# Editing a nanobody against the pyruvate dehydrogenase E1 beta subunit

The target, the beta subunit of pyruvate dehydrogenase E1 from Rhabditida (possibly a single domain of it): MSADFTLPIGVAKIERSGKDVTLTAHAMGVKYALDAAEQLQRQGIEAEVINLRTIRPLDIETIKKSVTKTHHLVTIDNGWPFGNIGAEIGSQVTESEAYDYLDGPIMRVTGVDVPMPYALPLELAALPTPTDVVKMVKKSMNMN

The starting binder, a nanobody (VHH) of 112 residues: EVQLVESGGGLVQAGGSLRLSCVASGITISDNNNAWYRQPPGNERDWVATIGKKRISYADSVKGRFTVSRDNAKNTLYLQMNSLEPEDTATYYCWDAKSNIWGQGTLVTVSS

Predicted structure:
């Protein structure tokens, strides 16, 4: 168990430090973000992974501080029906002083919009993958 | 309707200078965040410089040689490139953060 169980509610945790891109995630998305960060490191990209821990309240100040350093933001959430946290983060960063520190577009990684008549395989297909995260990091950094 | 159009690229000998322009239409580039990127042949697109309301910053590889600026009256972003080197050969793109739009690119070739 990590020491993050002793942090105050509403305070995000930096799970991995980085200088090149900020990844935000919650719950299962944190694992995907960390796996993506490992893949990115092998390509020379140091991703900072922020575990949001809660989405209400949202610790936007930790995110803004990270973006001011990294100049790139990729938000990871598991999509529908509560897939608006990524858009909320993007909006708040864009409307804040952190906007002036962006060097590329903010990208959002979500689960696929697939109907849930197939409990197991569609549920897995709806989750973002580390490969999806890596792809969006490259778009945020305009690396195609 | 919204467009960014780069121009000013061409062939230049090492040590030379070029000035790239990026003209915006359909939007006003005032105190927005704007950037130049470049894509060397066969490589991924790299960040070059950003000009925003409170900051101007450069990639380490171009510091001291390149200057980003803009003319709000002409709605135009500029990149002055001095002391050009063959590794500066790339297609150069401009980006506008407010509209999240890219230009089509302009090719710069630096010969030795």
């Amino acid at each position: 168990m990590s020491a993050d169980f002793t942090l105050p509610i509403g305070v995000a945790k930096i799970e991995r430090s980085g200088k090149d891109v900020t990844l935000t995630a919650h719950a299962m998305g944190v694992k995907y973000a960390l796996d993506a960060a490992e893949q990115l490191q092998r390509q020379g990209i140091e991703a900072e992974v922020i575990n949001l821990r809660t989405i209400r309240p949202l610790d936007i100040e930790t995110i803004k501080k990270s973006v001011t350093k990294t100049h790139h933001l990729v938000t990871i959430d598991n999509g529908w029906p509560f897939g608006n946290i990524g858009a909320e983060i993007g909006s708040q960063v864009t409307e804040s002083e952190a906007y002036d520190y962006l060097d590329g577009p903010i990208m959002r990684v979500t689960g696929v919009d697939v109907p849930m008549p197939y409990a197991l395989p569609l549920e897995l297909a709806a989750l973002p993958t580390p490969t999806d995260v890596v792809k969006m990091v490259k778009k945020s950094m305009n690396m195609n | 309707e919204v467009q960014l159009v780069e121009s000013g690229g061409g062939l230049v000998q090492a040590g030379g200078s070029l000035r790239l322009s990026c003209v915006a239409s359909g939007i006003t580039i005032s105190d927005n965040n704007n950037a130049w990127y470049r894509q060397p042949p066969g490589n991924e697109r790299d960040w070059v410089a950003t000009i925003g309301k409170k900051r101007i910053s450069y990639a380490d590889s171009v510091k001291g040689r390149f200057t980003v600026s803009r003319d709000n009256a002409k709605n135009t972003l500029y990149l002055q490139m001095n002391s050009l080197e063959p590794e500066d050969t790339a297609t150069y793109y401009c980006w506008d953060a407010k509209s999240n739009i890219w230009g089509q690119g302009t090719l710069v070739t630096v010969s030795s």

The site on the target comprised a helical stretch at Y99, D100 and Y101, the following loop from L102 to P105, and the C-terminal tail around N142. The starting nanobody met it with all three complementarity-determining regions (CDRs) and part of its framework. Binder N33 in CDR1 lay against target D100, while CDR2 made polar contacts from D100 to D103. CDR3 rested on target Y99 and the loop, and framework side chains reached D103 and the tail. Residues are numbered sequentially along each chain, without an antibody numbering scheme.

Nothing was measured in the lab: the structures were predicted, and every effect was judged from a model's assessment of the interface. Each mutant was made from, and compared with, the best design so far, called the reference.

## 1. K53→R and N100→S

The first mutant combined K53→R in CDR2 with N100→S in CDR3, and it was predicted to bind worse than the starting design. Binder K53 had hydrogen-bonded to target D100 through its backbone, whereas the arginine leaned against D100 and formed a salt bridge. Binder N100 had grazed target P105, but the shorter serine made no lasting contact. Binder R55 also lost its hydrogen bond to the backbone of target L102.

An exposed salt bridge often gains little, since both charges are already well solvated by water. The decline could not be assigned to either edit alone, and the starting design remained the reference.

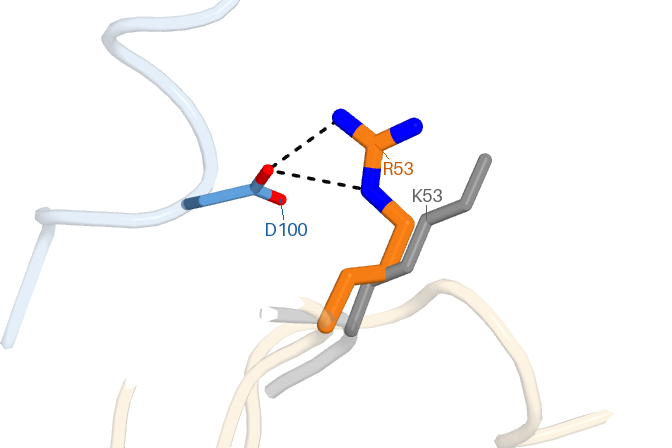
K53→R beside target D100, with the old side chain in gray, the new one in orange and the target in blue. These views use one predicted model apiece and draw its polar contacts as dashes; the text counts only contacts that most of the models share.

## 2. N33→T

With N33→T in CDR1, the nanobody was less likely to bind, by the model. The asparagine had rested against target D100 and hydrogen-bonded to the backbone of L102. The mutant could not be placed reliably, so its new contacts were unknown. Threonine is also polar, but it branches right next to the backbone, a shape that may have fitted poorly here. The edit was dropped.

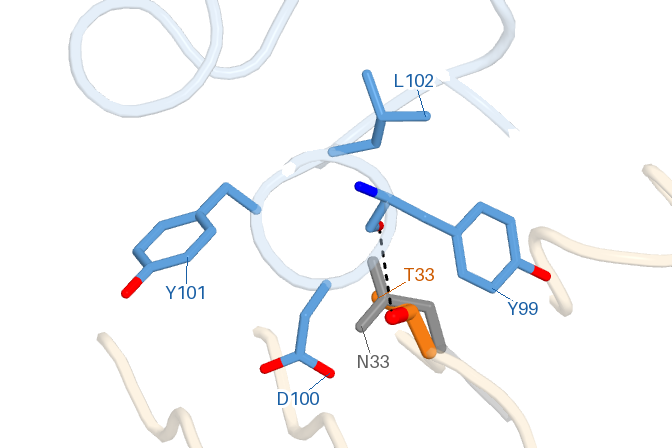
N33→T with target Y99, D100, Y101 and L102.

## 3. G52→R

G52→R, in CDR2, was predicted to bind far worse. The glycine had only brushed target D100, and with arginine the model settled on no dependable arrangement. A positive charge near an aspartate might seem attractive, but glycine needs very little room and allows unusual backbone angles. A large side chain probably crowded the interface or distorted CDR2, and the reference kept G52.

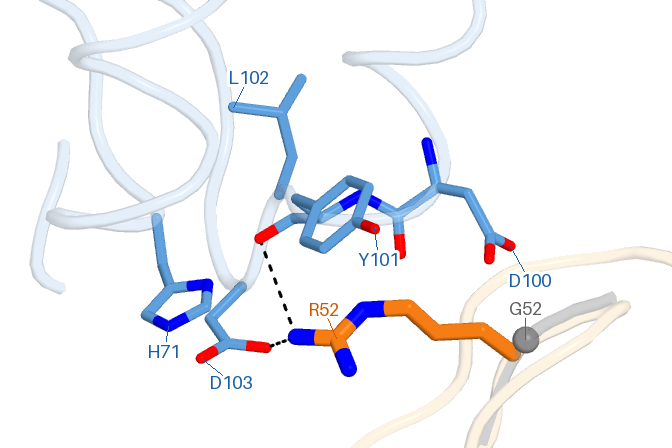
G52→R with target H71 and D100 through D103.

## 4. A97→V

The CDR3 edit A97→V gave a mutant that was predicted to bind better. Both the alanine and the valine sat against target Y99, but valine offered more nonpolar surface, which plausibly made a snugger fit with the tyrosine. Elsewhere, the backbone of binder R55 gained a hydrogen bond to target D100, while binder R45 stopped pressing against target N142. This mutant became the reference.

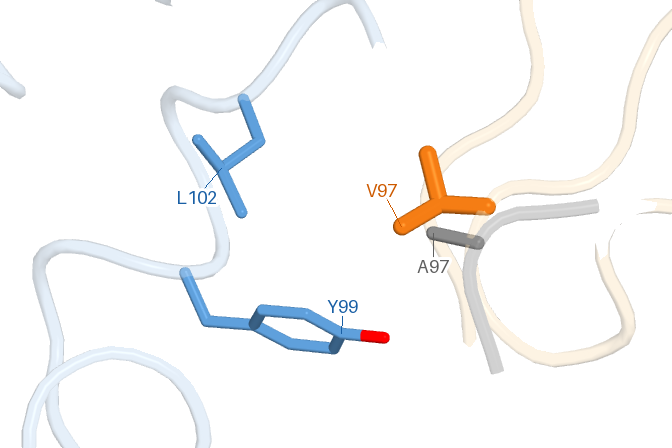
A97→V beside target Y99 and L102.

## 5. G52→Y

By the model, G52→Y made the nanobody much less likely to bind. The glycine's faint contact with target D100 gave way to a complex too uncertain to interpret. Tyrosine is neutral, yet it fared much as arginine had, which suggested that bulk or the loss of glycine's backbone freedom mattered more than charge. The edit was discarded.

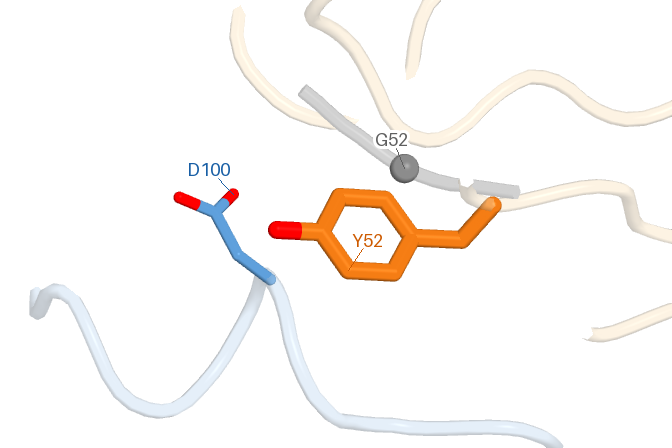
G52→Y beside target D100.

## 6. N33→I and K53→H

This mutant paired N33→I in CDR1 with K53→H in CDR2, and its predicted binding was far worse. In the reference, N33 hydrogen-bonded to the backbone of target Y99, D100 and L102 and lay against D100, while the K53 backbone bonded to D100. Neither replacement could be located with confidence. Isoleucine shares threonine's early branch, so the same shape problem may have recurred, but the histidine could also have contributed. Neither edit was kept.

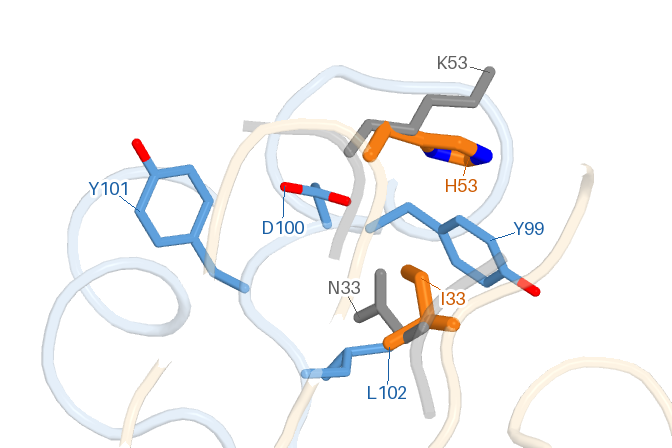
N33→I and K53→H with target Y99 through L102.

## 7. T50→V

T50→V, in CDR2, left the nanobody far less likely to bind, according to the model. The threonine had hydrogen-bonded to target D103, and the mutant had no trustworthy placement. This was an informative comparison, because valine has nearly the same shape as threonine, with a methyl group in place of the hydroxyl. The likely cost was losing that hydrogen bond and setting a nonpolar group beside a charged carboxylate. T50 stayed.

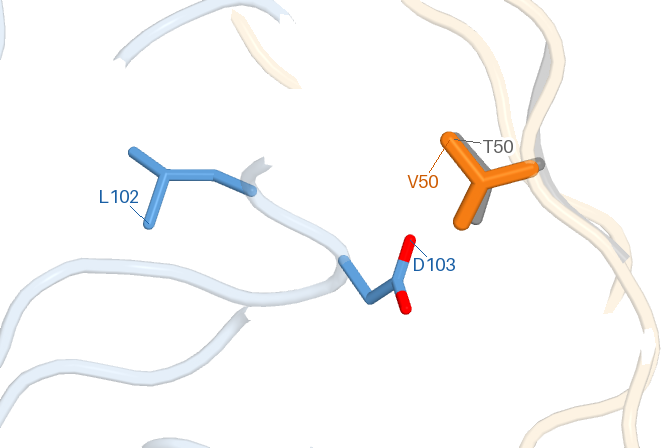
T50→V laid onto the reference's pose, with target L102 and D103.

## 8. K53→G

Worse binding was predicted for K53→G. The lysine's backbone hydrogen bond to target D100 disappeared, leaving the glycine in only glancing contact, and the backbone of binder R55 lost its bond to D100 as well. Glycine has the same backbone groups, so the effect was presumably indirect: next to G52, a second glycine may have made CDR2 too flexible to hold them in place. The reference was unchanged.

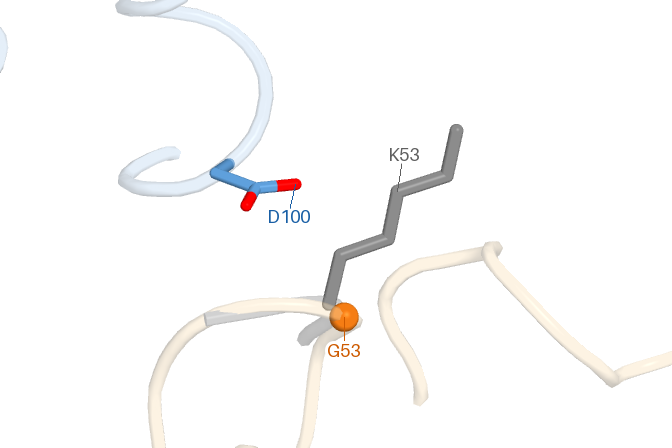
K53→G beside target D100.

## 9. K53→R and V97→L

Together, K53→R in CDR2 and V97→L in CDR3 were predicted to bind better. R53 kept the lysine's backbone hydrogen bond to target D100, this time without a salt bridge. Where the valine had contacted only target Y99, the longer leucine reached L102 too, and binder N100 settled against target P105.

The wider nonpolar contact at position 97 was a plausible explanation, especially as the contacts at 53 had not changed. However, neither edit was tested alone. Both were carried into the new reference.

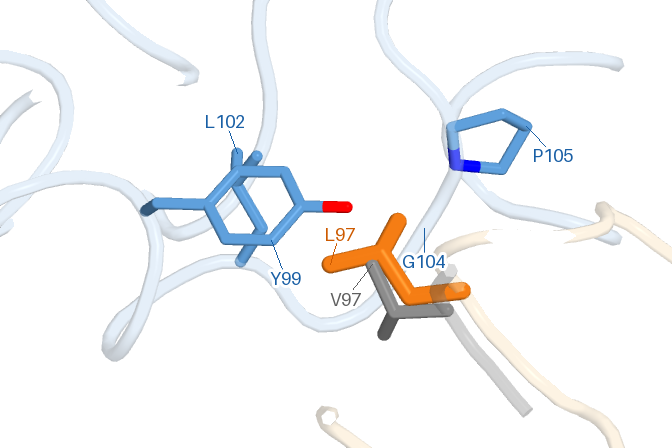
V97→L with target Y99, L102, G104 and P105.

## 10. N33→P

The model rated the N33→P mutant more likely to bind. Proline gave up the asparagine's hydrogen bonds to the backbone of target Y99, D100 and L102, and instead nestled against Y99 and D100. Those bonds were evidently dispensable. The compact ring may have fitted this surface more closely than the branched side chains, and its restricted backbone may have steadied CDR1. The mutant took over as the reference.

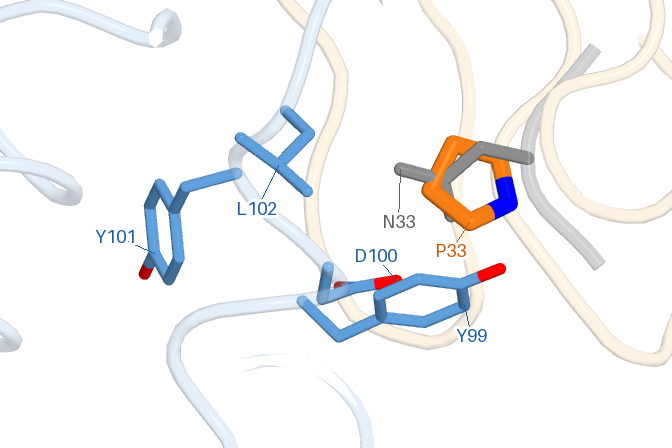
N33→P with target Y99 through L102.

## 11. R55→V

R55→V, in CDR2, was predicted to bind much worse. The arginine had hydrogen-bonded to the backbone of target D100, Y101 and L102, lain along D100 and Y101, and formed a salt bridge with D103. Its own backbone had also bonded to D100.

No convincing complex emerged with valine. Backbone carbonyls at the end of a helix welcome a positively charged hydrogen-bond donor, and a short hydrocarbon side chain could probably neither reach nor satisfy them. R55 was retained.

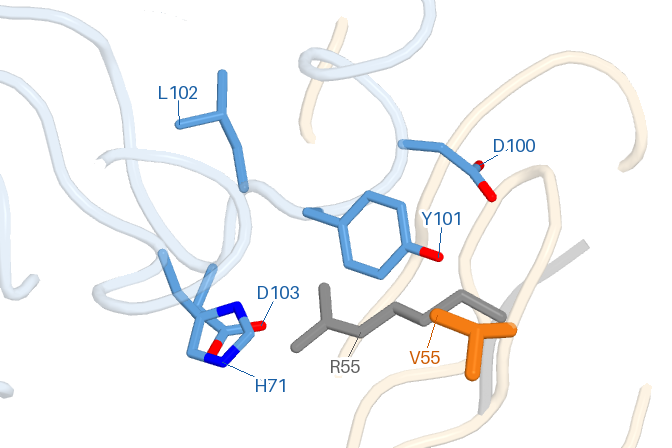
R55→V laid onto the reference's pose, with target H71 and D100 through D103.

## 12. L97→W

After L97→W in CDR3, the nanobody was far less likely to bind, by the model. Leucine had fitted against target Y99 and L102, whereas the tryptophan mutant's position was uncertain. Moderate growth from alanine had been accommodated here, but the broad, rigid indole ring probably exceeded the available space. The reference kept its leucine.

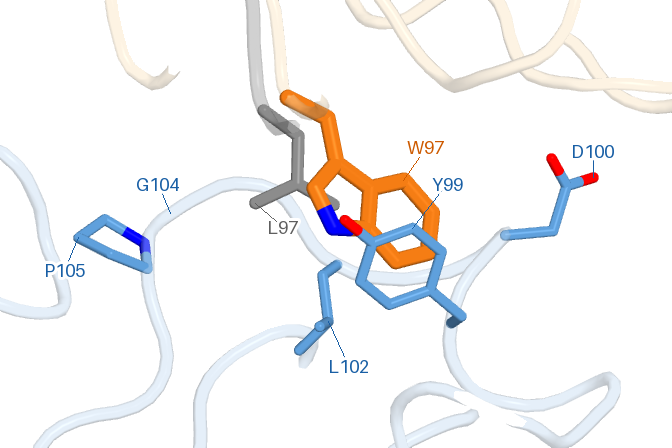
L97→W laid onto the reference's pose, with target Y99, D100, L102, G104 and P105.

## 13. G52→E

The prediction for G52→E was much worse binding. The glycine's light touch on target D100 was again replaced by an unreliable placement. Repulsion from D100 may have added to the cost, but positive, aromatic and negative side chains had now all fared similarly. Limited room or a need for glycine's backbone angles best fitted the whole series, and G52 remained.

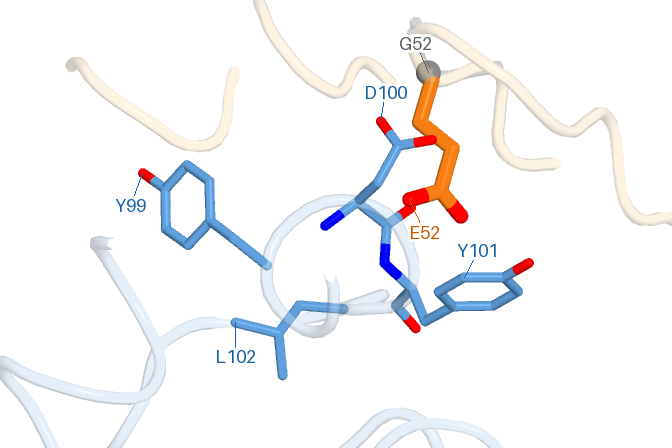
G52→E laid onto the reference's pose, with target Y99 through L102.

## 14. P33→N and W95→R

A mutant carrying P33→N in CDR1 and W95→R in CDR3 was predicted to bind far worse. The asparagine touched target Y99 and hydrogen-bonded to Y99 and L102, but lacked the proline's contact with D100. W95 had covered target D103, G104 and P105. Of these, the arginine kept only P105, and it bonded to the backbone of target K139.

Binder L97 gained contacts with target D103 and G104. Meanwhile, binder Y37 and R45 lost hydrogen bonds to target N142, and R55 lost its bond to the L102 backbone. Undoing the proline probably cost something, and removing the flat tryptophan may have unsettled the neighboring contacts, though that edit was never isolated. Both were rejected.

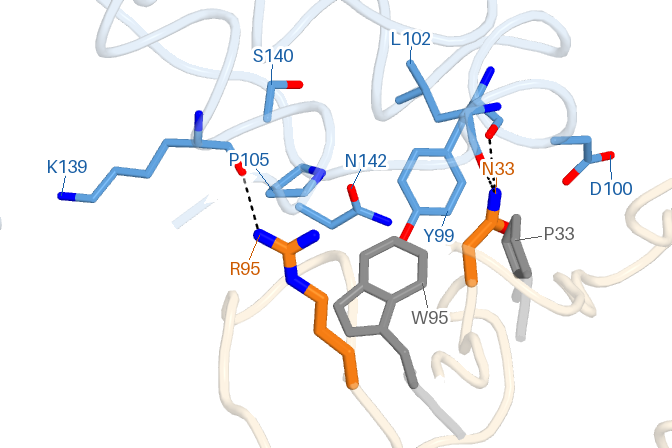
W95→R and P33→N with target Y99, D100, L102, P105, K139, S140 and N142.

## 15. K54→G and K98→R

With K54→G in CDR2 and K98→R in CDR3, the mutant was predicted to bind about as well as the reference. G54 preserved the lysine's backbone hydrogen bond to target D100, and R98 skimmed target Y99 just as K98 had. Neither lysine side chain appeared important, although opposing effects could have cancelled. The edits were not carried forward.

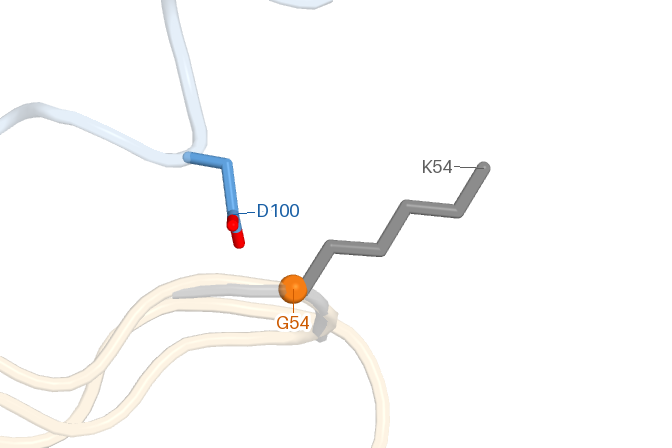
K54→G beside target D100.

## 16. P33→Y and R55→E

P33→Y in CDR1, combined with R55→E in CDR2, made binding much less likely, by the model. P33 had lain against target Y99 and D100, and R55 had engaged D100 through D103, but the mutant gave no credible arrangement. Glutamate would bring a negative charge toward carbonyls and aspartates, while tyrosine may have been too large for position 33. The earlier R55→V result suggested that losing the arginine could suffice, so the tyrosine's effect stayed unknown. Neither edit was adopted.

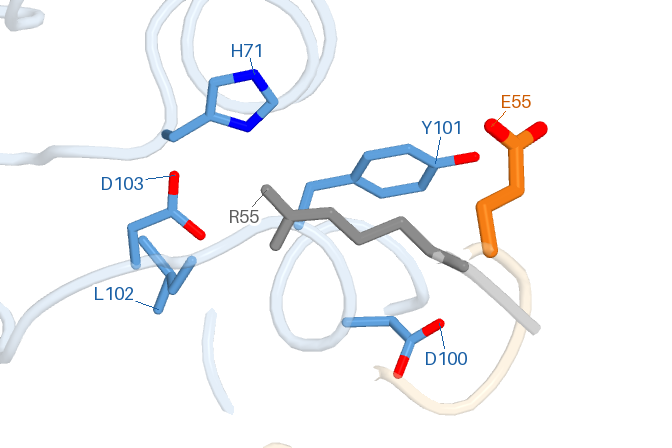
R55→E laid onto the reference's pose, with target H71 and D100 through D103.

## What the predictions favored

The best design came from mutant 10 and differed from the start by N33→P, K53→R and A97→L. It was predicted to bind far better than the starting nanobody, with a confidently modelled interface.

Its sequence: EVQLVESGGGLVQAGGSLRLSCVASGITISDNPNAWYRQPPGNERDWVATIGRKRISYADSVKGRFTVSRDNAKNTLYLQMNSLEPEDTATYYCWDLKSNIWGQGTLVTVSS

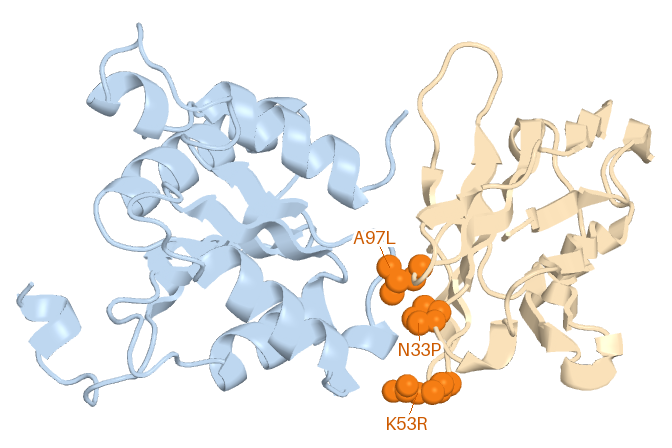
The final complex, with the target in pale blue, the binder in pale orange and the side chains that differ from the start as orange spheres.

Around target D100 to D103, the predictions favored well-placed hydrogen-bond donors: a long, positive arginine at binder position 55 and a hydroxyl at 50. Binder positions 53 and 54 bonded to target D100 through their backbones, with glycine apparently tolerated at 54 but unfavorable at 53. Position 52 did best as glycine, although only large replacements were tried.

Beside target Y99, the model preferred modest nonpolar side chains, with proline at binder position 33 and a medium aliphatic residue such as leucine at 97. Binder W95 supplied a broad aromatic face for target D103 to P105. Framework Y37, R45, W47 and W102 completed the interface at target D103 and N142, but were never varied.

The predictions argued against bulk at binder position 52, tryptophan at 97, early-branching side chains at 33, and giving up the polar groups at 50 and 55.